The target was a bacterial CRM domain-containing protein: MTSSNADKKHLRRLGHNLKPVVTVAGNGLTENVTNEIERALTDHELIKIKLVAEDRDAKKALTNTICTGHNATLVQSIGHMLLIYRKAKTPDPRLSNLLR

The starting antibody Fv, numbered sequentially along each chain, was: VH: QVQLVESGGGVVRPGRSLRLSCAASGFTFSDHNMNWVRQAPGKGLEWVAYILMIYSNKYYRDSVKGRFTISRDDSKNTLYLQMNSLRTEDTAVYYCARVLFLDVPGGGRTTVMDVWGLGTTVTVSS VL: DIVMTQSPLSLSVTPGEPASISCRSSQSLLASDGNNFLDWYLQKPGHSPQLLIYLGSIRFSGVPDRFSGSGSGTEYTLKISRVEAEDVGVYYCMQQHYLPYTFGQGTKLEIK

Modelled complex:
């Protein structure tokens, strides 16, 4: 039960000073934005996304779409920032925020 | 005082198994990724396996995949290497090494192996 | 796999004289952020390895300033400005650019 929470605690600590790699704004999850999220998860495993949403309900819906669509774990959602994680099969030690 | 102490080495015939342990003290073991690195007699260093603190994600050199299993028990501050189907080319001194995250001047972050154990010797011979 | 090639494999140095060790990689270790993912280790006789230099040129805490690292891309150099008796051992470069991490063959430093 608590081991998943312990892992998320470590991920939040690693992600604390990360800058967002992508901003999702008024045009939403365009093909370009979706491709950039996919590349960032593959490269970095742990990424921060800035969500510019109209309200909290819109942010929540967008968060669920991103996590489900990319098969990513939600680590943290605070303000306009979303921290998500997906393990890479072959991580890049220069780029992965878990190895670097 | 930060310390890593390996144990469990020995002399075995090919095809047998050994389990190595690495006891950690003097630091918060659960906050660190860990490596196993080996050194064959008279030879250089060779990376073997890497285990992360997060989800215990595991990575291996190709020559040991399927035969070796790295694991950790954070409640016991201990790193393990289960070595099955041992071969003569696995003969080496095995070191465990702590991974430390460092902030890079100018921003960013990197990792280093800053603390190494004393090593434990594995000999595989017929 | 990235192959790391060191030269020379052995050198003998008079105390107080400089020493220079080269490391070449089969692929560039320079990342897009400008960092070179190359570390240097020393293994003194009868001891486990110890870290000297990381990211090509940064001295680890406690390492004497007579040690310096330089280079970029595929070619790297470790220099010791004035060799001391305690510097005897085998020096290894290691890349952490891609898994599997790989080491050079080692350079044995001896005192004449």
């Amino acid at each position: 039960m608590t081991s998943s929470n312990a892992d998320k605690k470590h991920l939040r600590r690693l992600g604390h000073n990360l800058k967002p790699v992508v901003t999702v704004a008024g045009n939403g999850l365009t093909e370009n934005v979706t491709n950039e999220i996919e590349r960032a998860l593959t490269d970095h495993e742990l990424i921060k996304i800035k969500l510019v949403a109209e309200d909290r309900d819109a942010k929540k819906a967008l968060t669920n779409t991103i996590c489900t669509g990319h098969n990513a774990t939600l680590v943290q959602s605070i303000g306009h920032m979303l921290l998500i994680y997906r393990k890479a099969k072959t991580p890049d030690p220069r780029l992965s925020n878990l190895l670097r | 005082q930060v310390q890593l102490v390996e144990s469990g080495g020995g002399v075995v015939r090919p095809g047998r198994s050994l389990r190595l342990s690495c006891a950690a003290s003097g630091f918060t073991f659960s906050d660190h990724n860990m490596n196993w690195v080996r050194q064959a007699p008279g030879k250089g260093l060779e990376w073997v396996a890497y285990i992360l603190m997060i989800y215990s994600n595991k990575y291996y050199r190709d020559s040991v995949k399927g035969r070796f299993t790295i694991s950790r028990d954070d409640s016991k501050n201990t790193l393990y290497l289960q070595m099955n189907s041992l071969r003569t080319e696995d003969t080496a001194v095995y070191y465990c090494a702590r991974v430390l995250f460092l902030d890079v001047p100018g921003g960013g972050r990197t990792t280093v192996m800053d603390v190494w154990g004393l090593g434990t010797t594995v000999t595989v011979s017929s | 796999d990235i192959v790391m090639t060191q030269s020379p494999l052995s050198l003998s140095v008079t105390p107080g004289e400089p020493a220079s060790i080269s490391c070449r990689s089969s692929q560039s270790l320079l990342a897009s952020d400008g960092n070179n993912f190359l570390d240097w280790y020393l293994q003194k006789p009868g001891h486990s390895p110890q870290l000297l230099i990381y990211l090509g040129s940064i001295r680890f805490s406690g390492v004497p300033d007579r040690f310096s690292g330089s280079g970029s891309g595929t070619e790297y150099t470790l220099k010791i400005s004035r060799v001391e008796a305690e510097d005897v051992g085998v020096y290894y470069c290691m890349q952490q650019h891609y898994l599997p991490y790989t080491f050079g063959q080692g350079t044995k430093l001896e005192i004449k």

All structures were computed, and the effect of each edit was inferred from a model's assessment of the predicted interface rather than measured.

The first variant combined the heavy-chain edits H:Tyr55Lys and H:Tyr59Trp with the light-chain edit L:Tyr101Trp. H:Tyr55 had rested against Asp7, Leu11 and Tyr85 (target residues carry no prefix), H:Tyr59 against Pro91, and L:Tyr101 against Pro93. Predicted affinity fell sharply from the start. The model could not place the variant reliably, so no single edit could be blamed.

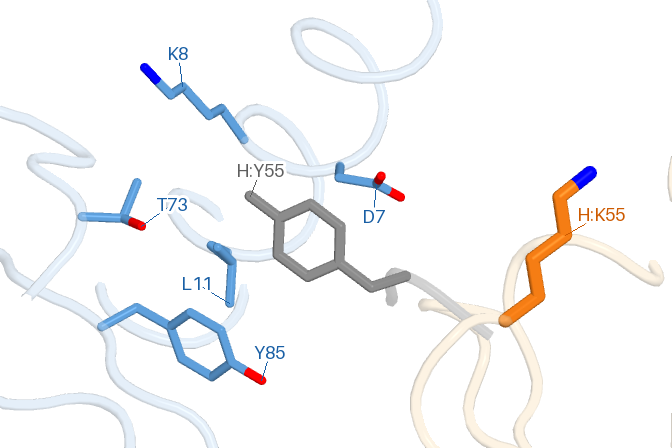
H:Tyr55Lys is overlaid on the earlier pose, with the old side chain gray, the new one orange, and target residues including Asp7, Leu11 and Tyr85 blue. In every panel, a dashed line is a polar contact in that particular model; only those that persist from model to model count as bonds in the text.

H:Met53His and H:Phe101Tyr changed two residues that touched Leu14, the phenylalanine also reaching Leu98 and Arg100. The pair came out far behind in the prediction. No dependable complex emerged. Added polarity beside the target's leucines may have been costly, but the two edits were not separated.

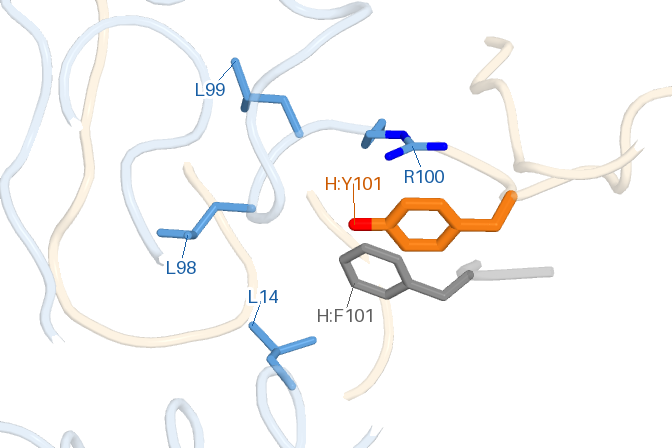
H:Phe101Tyr is shown with Leu14, Leu98, Leu99 and Arg100.

H:Asp31Asn and H:Arg109Ser replaced, respectively, a salt-bridge partner of Arg13 and a residue hydrogen-bonded to the backbone of Leu14, Asn97 and Arg100. This variant underperformed heavily in silico. Its placement was uncertain, but asparagine lacks the charge for a salt bridge and serine lacks arginine's reach, and either loss could have mattered.

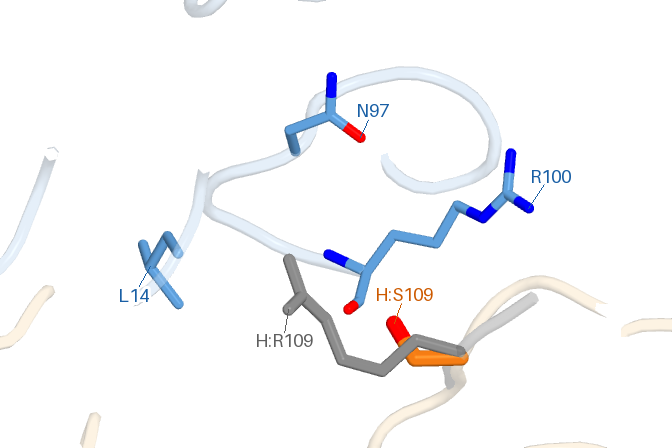
H:Arg109Ser is overlaid on the earlier pose beside Leu14, Asn97 and Arg100.

H:Ile54Leu was paired with H:Thr111Asp. The isoleucine had nestled among His10, Leu11, Leu14 and Leu98, while the threonine hydrogen-bonded to the Leu99 backbone and touched Arg100. A steep fall in predicted affinity followed. With no trustworthy structure, altered branching in the hydrophobic patch and a carboxylate near the target backbone both remained possible causes.

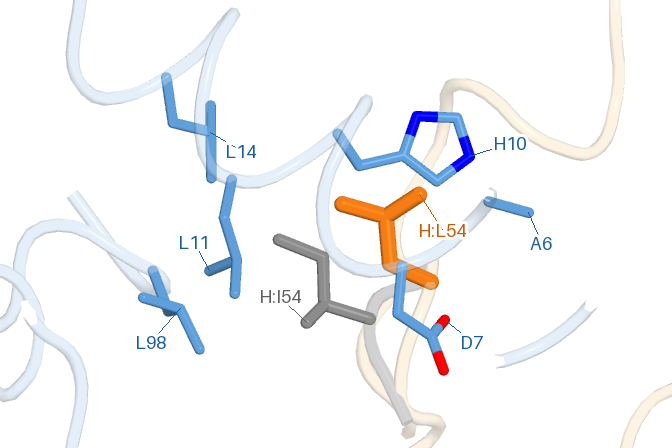
H:Ile54Leu is superimposed on the earlier pose among His10, Leu11, Leu14 and Leu98.

L:Tyr98Glu replaced a CDR-L3 tyrosine that lay against Arg94 and hydrogen-bonded to it. Predicted affinity rose, and the variant displaced the starting design as the incumbent. The glutamate only grazed Pro93, while H:Arg109 gained packing against Arg100 and L:Leu99 loosened from Pro93. No salt bridge to Arg94 appeared, so the gain may have reflected a small resettling of the interface rather than charge pairing.

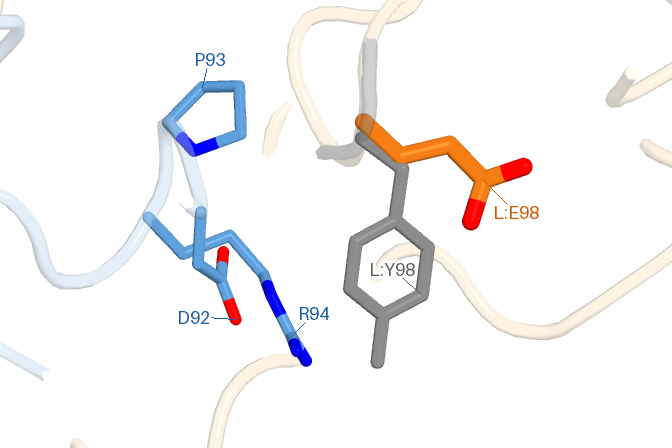
L:Tyr98Glu is shown with Asp92, Pro93 and Arg94.

L:Leu99Gly removed a side chain that now only brushed Pro91 and Pro93. The variant finished far behind the incumbent in the prediction. It had no reliable binding mode, and such light contacts did not explain the loss. The leucine may have helped to shape CDR-L3.

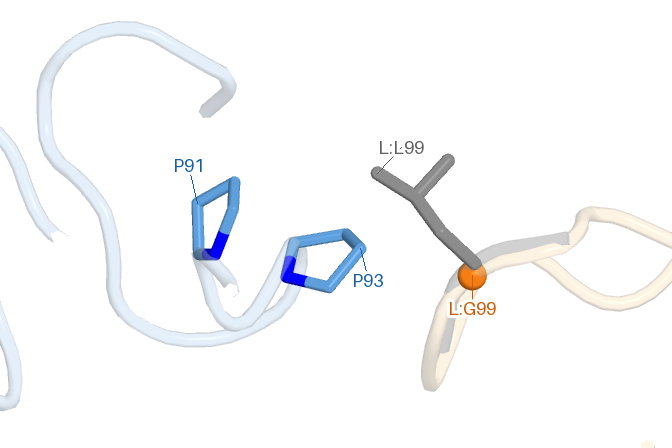
L:Leu99Gly is overlaid on the earlier pose near Pro91 and Pro93.

H:Thr111Pro, L:Gln96Arg and L:Tyr101Ala came together. The threonine had engaged Leu99 and Arg100, while the glutamine skimmed Pro93 and the tyrosine lay against it. Predicted affinity fell substantially. The complex was poorly defined, although proline's inability to donate a hydrogen bond and the loss of the ring beside Pro93 were plausible contributors.

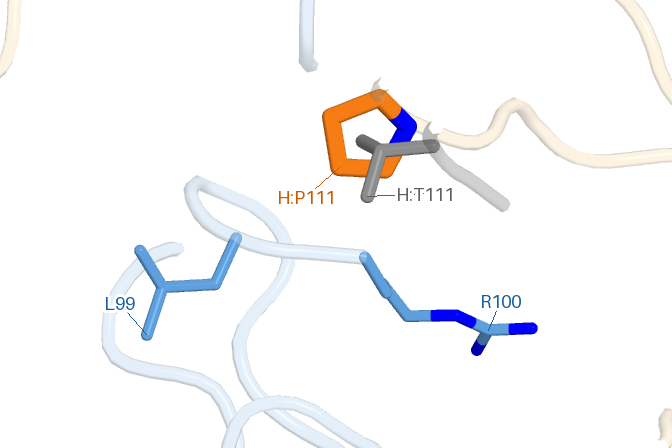
H:Thr111Pro is shown with Leu99 and Arg100.

Another variant carried H:Ile54Val, H:Tyr55Pro and H:Phe101Tyr. The isoleucine and phenylalanine had shared Leu14 and Leu98, and the tyrosine had contacted Ser3, Asp7, Leu11 and Tyr85. Predicted affinity was essentially unchanged, and the incumbent stayed. H:Val54 met Asp7 and Leu11, H:Pro55 scarcely reached Asp7, and H:Tyr101 kept the phenylalanine's contacts while adding a hydrogen bond to the Leu98 backbone. Elsewhere, hydrogen bonds to His10 and Leu14 disappeared, and L:Leu99 settled against Pro91. Gains may have offset losses. The tolerance of H:Tyr101 here cast suspicion on H:Met53His in the earlier pair.

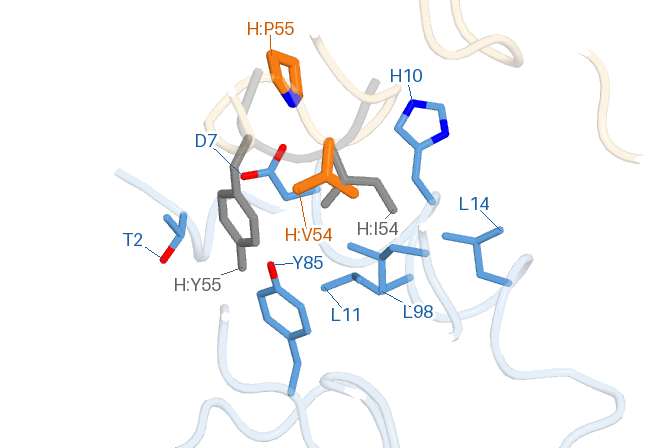
H:Ile54Val and H:Tyr55Pro are shown with Asp7, His10, Leu11, Leu14, Tyr85 and Leu98.

L:Phe37Glu exchanged a CDR-L1 ring that lay against Arg94 and Arg100 for an acid. In silico, it underperformed by a wide margin. The model found no convincing arrangement, suggesting that these arginines needed a broad packing surface here more than an opposite charge.

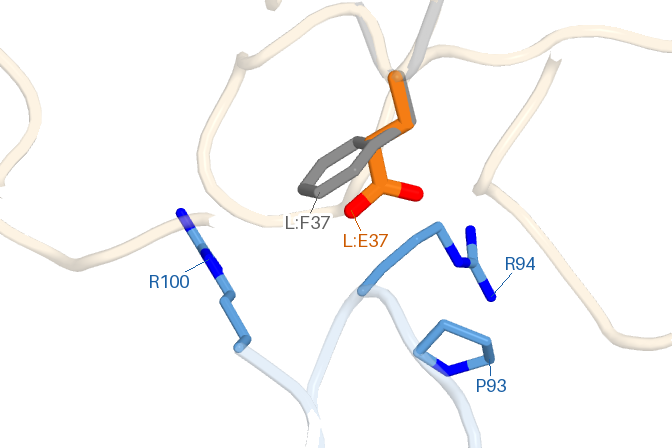
L:Phe37Glu is superimposed on the earlier pose beside Pro93, Arg94 and Arg100.

H:Leu52Thr altered a CDR-H2 residue seated against Leu98 and Leu99. Predicted affinity fell. Threonine made only glancing contact with both leucines, H:Met53 lost His10 and Leu14, and H:Phe101 also lost Leu14. The shorter, more polar side chain probably loosened the surrounding hydrophobic cluster.

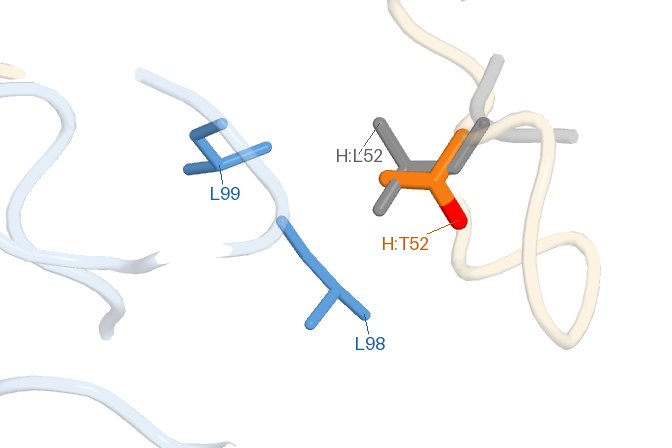
H:Leu52Thr is shown with Leu98 and Leu99.

H:Tyr55Lys was next combined with H:Arg109Tyr. The tyrosine had touched Ser3, Asp7, Leu11 and Tyr85, and the arginine had bonded to the backbone of Leu14, Asn97 and Arg100. The prediction put this variant far behind. It could not be positioned with confidence, and because position 55 had tolerated proline in one combination, loss of the arginine seemed the likelier cause.

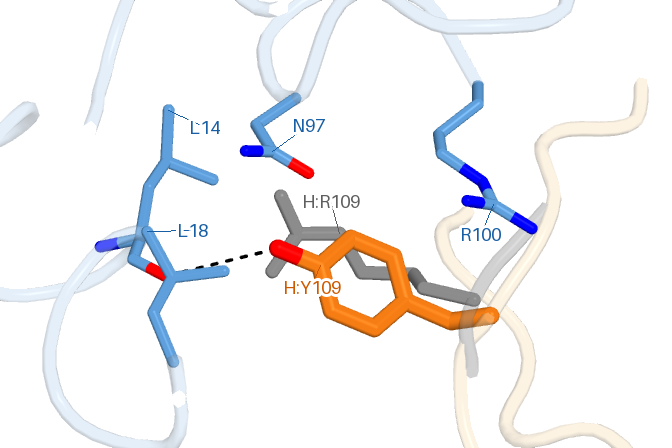
H:Arg109Tyr is shown with Leu14, Leu18, Asn97 and Arg100.

H:Tyr59Phe, L:Leu30Val and L:Phe37Ser were made together. The tyrosine had touched Pro91, the leucine had no steady target partner, and the phenylalanine had met Arg94 and Arg100. The fall in predicted affinity was large. No reliable contacts could be assigned, but removal of the L:Phe37 ring was a likely contributor, given the result with glutamate there.

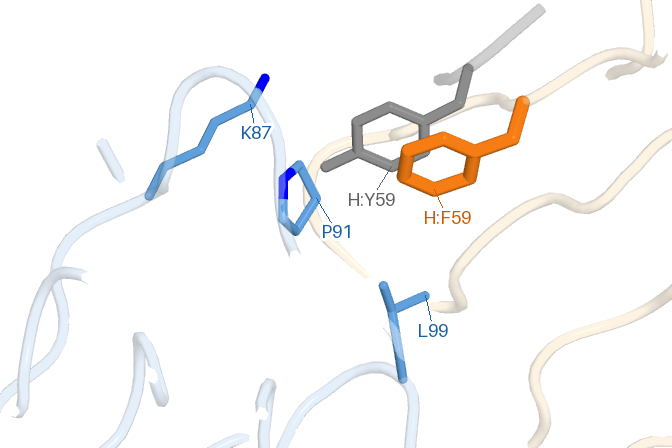
H:Tyr59Phe is shown with Lys87, Pro91 and Leu99.

L:Leu99Val placed a different hydrophobic residue where leucine lightly touched Pro91 and Pro93. It underperformed severely in silico. As with glycine, the binding mode was uncertain, suggesting that the loop depended on leucine's length or backbone preferences and that hydrophobicity alone was insufficient.

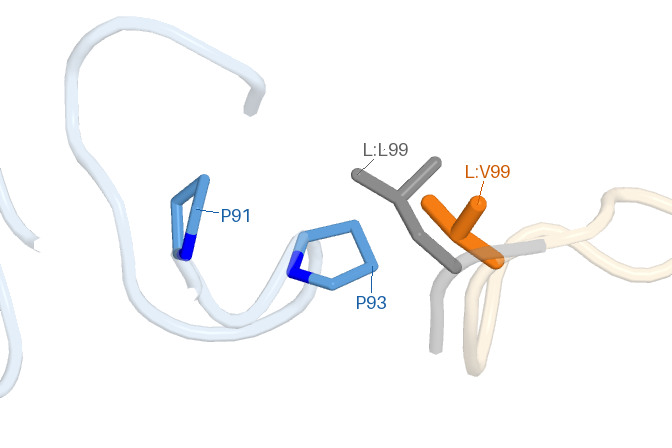
L:Leu99Val is shown with Pro91 and Pro93.

H:Arg109Phe changed only the CDR-H3 arginine that bridged Leu14, Asn97 and Arg100. Predicted affinity fell steeply. No credible complex was obtained. A phenyl ring offers bulk but cannot donate hydrogen bonds to backbone carbonyls, and loss of that network would also fit the serine and tyrosine variants.

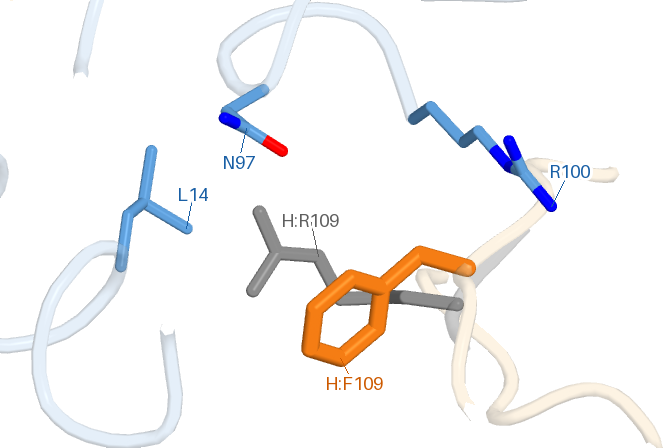
H:Arg109Phe is overlaid on the earlier pose beside Leu14, Asn97 and Arg100.

H:Ser30Asp accompanied L:His97Tyr. The serine's backbone had hydrogen-bonded to His10, while the histidine had both leaned on Arg94 and hydrogen-bonded to it. The pair came out ahead in the prediction and became the incumbent. H:Asp30 preserved the bond to His10, and L:Tyr97 kept both interactions with Arg94 while adding a hydrogen bond through its own backbone. That bond may have helped, although neither edit was tested alone.

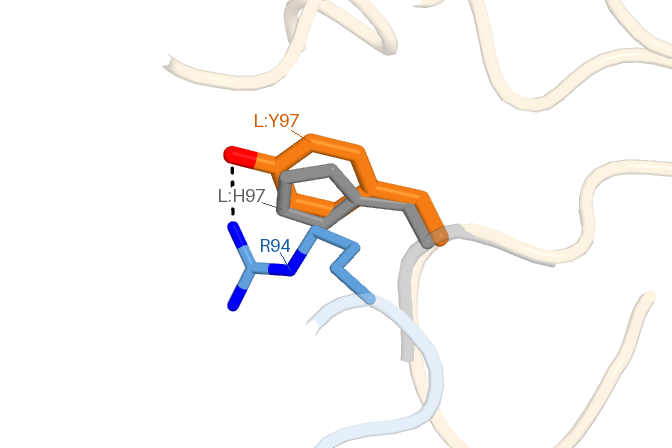
L:His97Tyr is shown with Arg94.

H:Ile54Trp, L:Ala31Asp and L:Phe37Gln followed. The isoleucine had contacted His10, Leu11 and Leu98, the alanine Arg94, and the phenylalanine both Arg94 and Arg100. This combination greatly underperformed the incumbent in silico. Its geometry was unresolved. Tryptophan may have crowded the target helix, though losing L:Phe37 might have been enough.

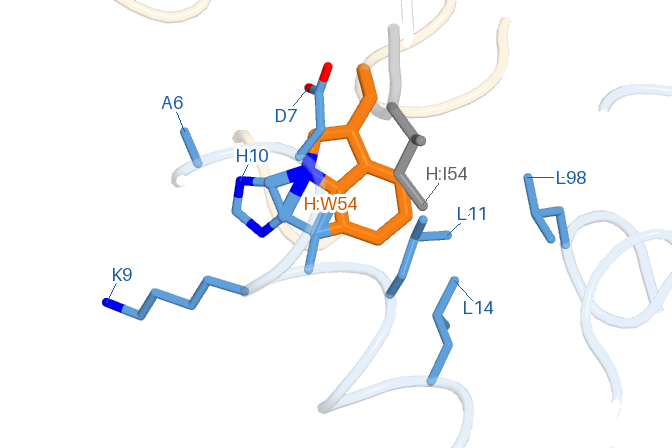
H:Ile54Trp is shown with Asp7, His10, Leu11, Leu14 and Leu98.

H:Asp30Ser, H:Ile54Val and L:Glu98Lys were applied together. The aspartate had bonded to His10 through its backbone, the isoleucine had touched His10, Leu11 and Leu98, and the glutamate had grazed Pro93. The variant outperformed the incumbent in silico and replaced it. Serine and valine kept their predecessors' contacts, lysine brushed Pro93 and Arg94, and L:Leu99 regained its packing against Pro93. These small differences did not clearly explain the gain, but position 98 of the light chain evidently did not require a negative charge.

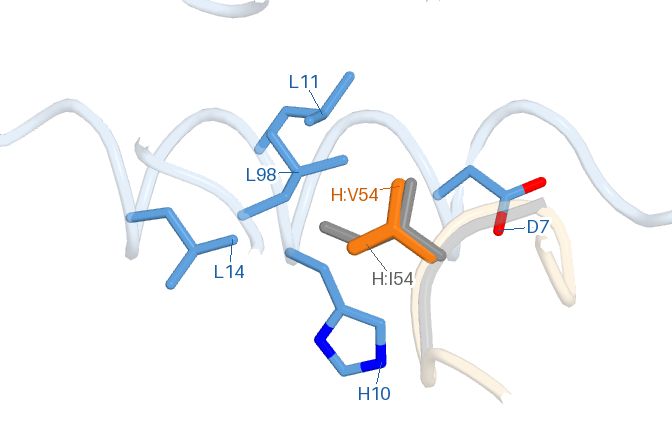
H:Ile54Val is shown with Asp7, His10, Leu11, Leu14 and Leu98.

This variant was the best overall, with predicted affinity far above that of the start, from which it differed by H:Ile54Val, L:His97Tyr and L:Tyr98Lys: VH: QVQLVESGGGVVRPGRSLRLSCAASGFTFSDHNMNWVRQAPGKGLEWVAYILMVYSNKYYRDSVKGRFTISRDDSKNTLYLQMNSLRTEDTAVYYCARVLFLDVPGGGRTTVMDVWGLGTTVTVSS VL: DIVMTQSPLSLSVTPGEPASISCRSSQSLLASDGNNFLDWYLQKPGHSPQLLIYLGSIRFSGVPDRFSGSGSGTEYTLKISRVEAEDVGVYYCMQQYKLPYTFGQGTKLEIK

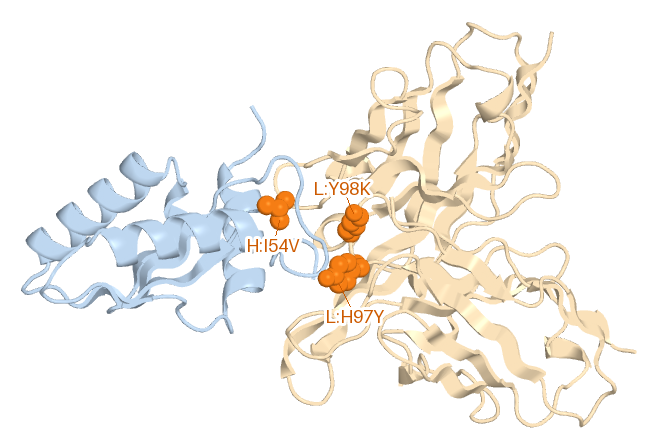
The final complex is shown with the target pale blue, the binder pale orange, and the side chains that differ from the start as orange spheres.

Overall, the predictions favored hydrophobic coverage of the target's Leu11, Leu14, Leu98 and Leu99, supplied by H:Leu52, H:Met53, valine or isoleucine at H:54, and an aromatic ring at H:101. They also favored hydrogen bonds to the target backbone, most clearly from H:Arg109 and probably from H:Thr111. On the light chain, they preferred rings against Arg94, with phenylalanine at L:37 and tyrosine at L:97, as well as leucine at L:99 beside Pro91 and Pro93. L:98 accommodated a long side chain of either charge. The clearest changes to avoid were shortening H:Leu52 or L:Leu99, replacing H:Arg109, and trading the L:Phe37 ring for an acid merely because arginines lay nearby.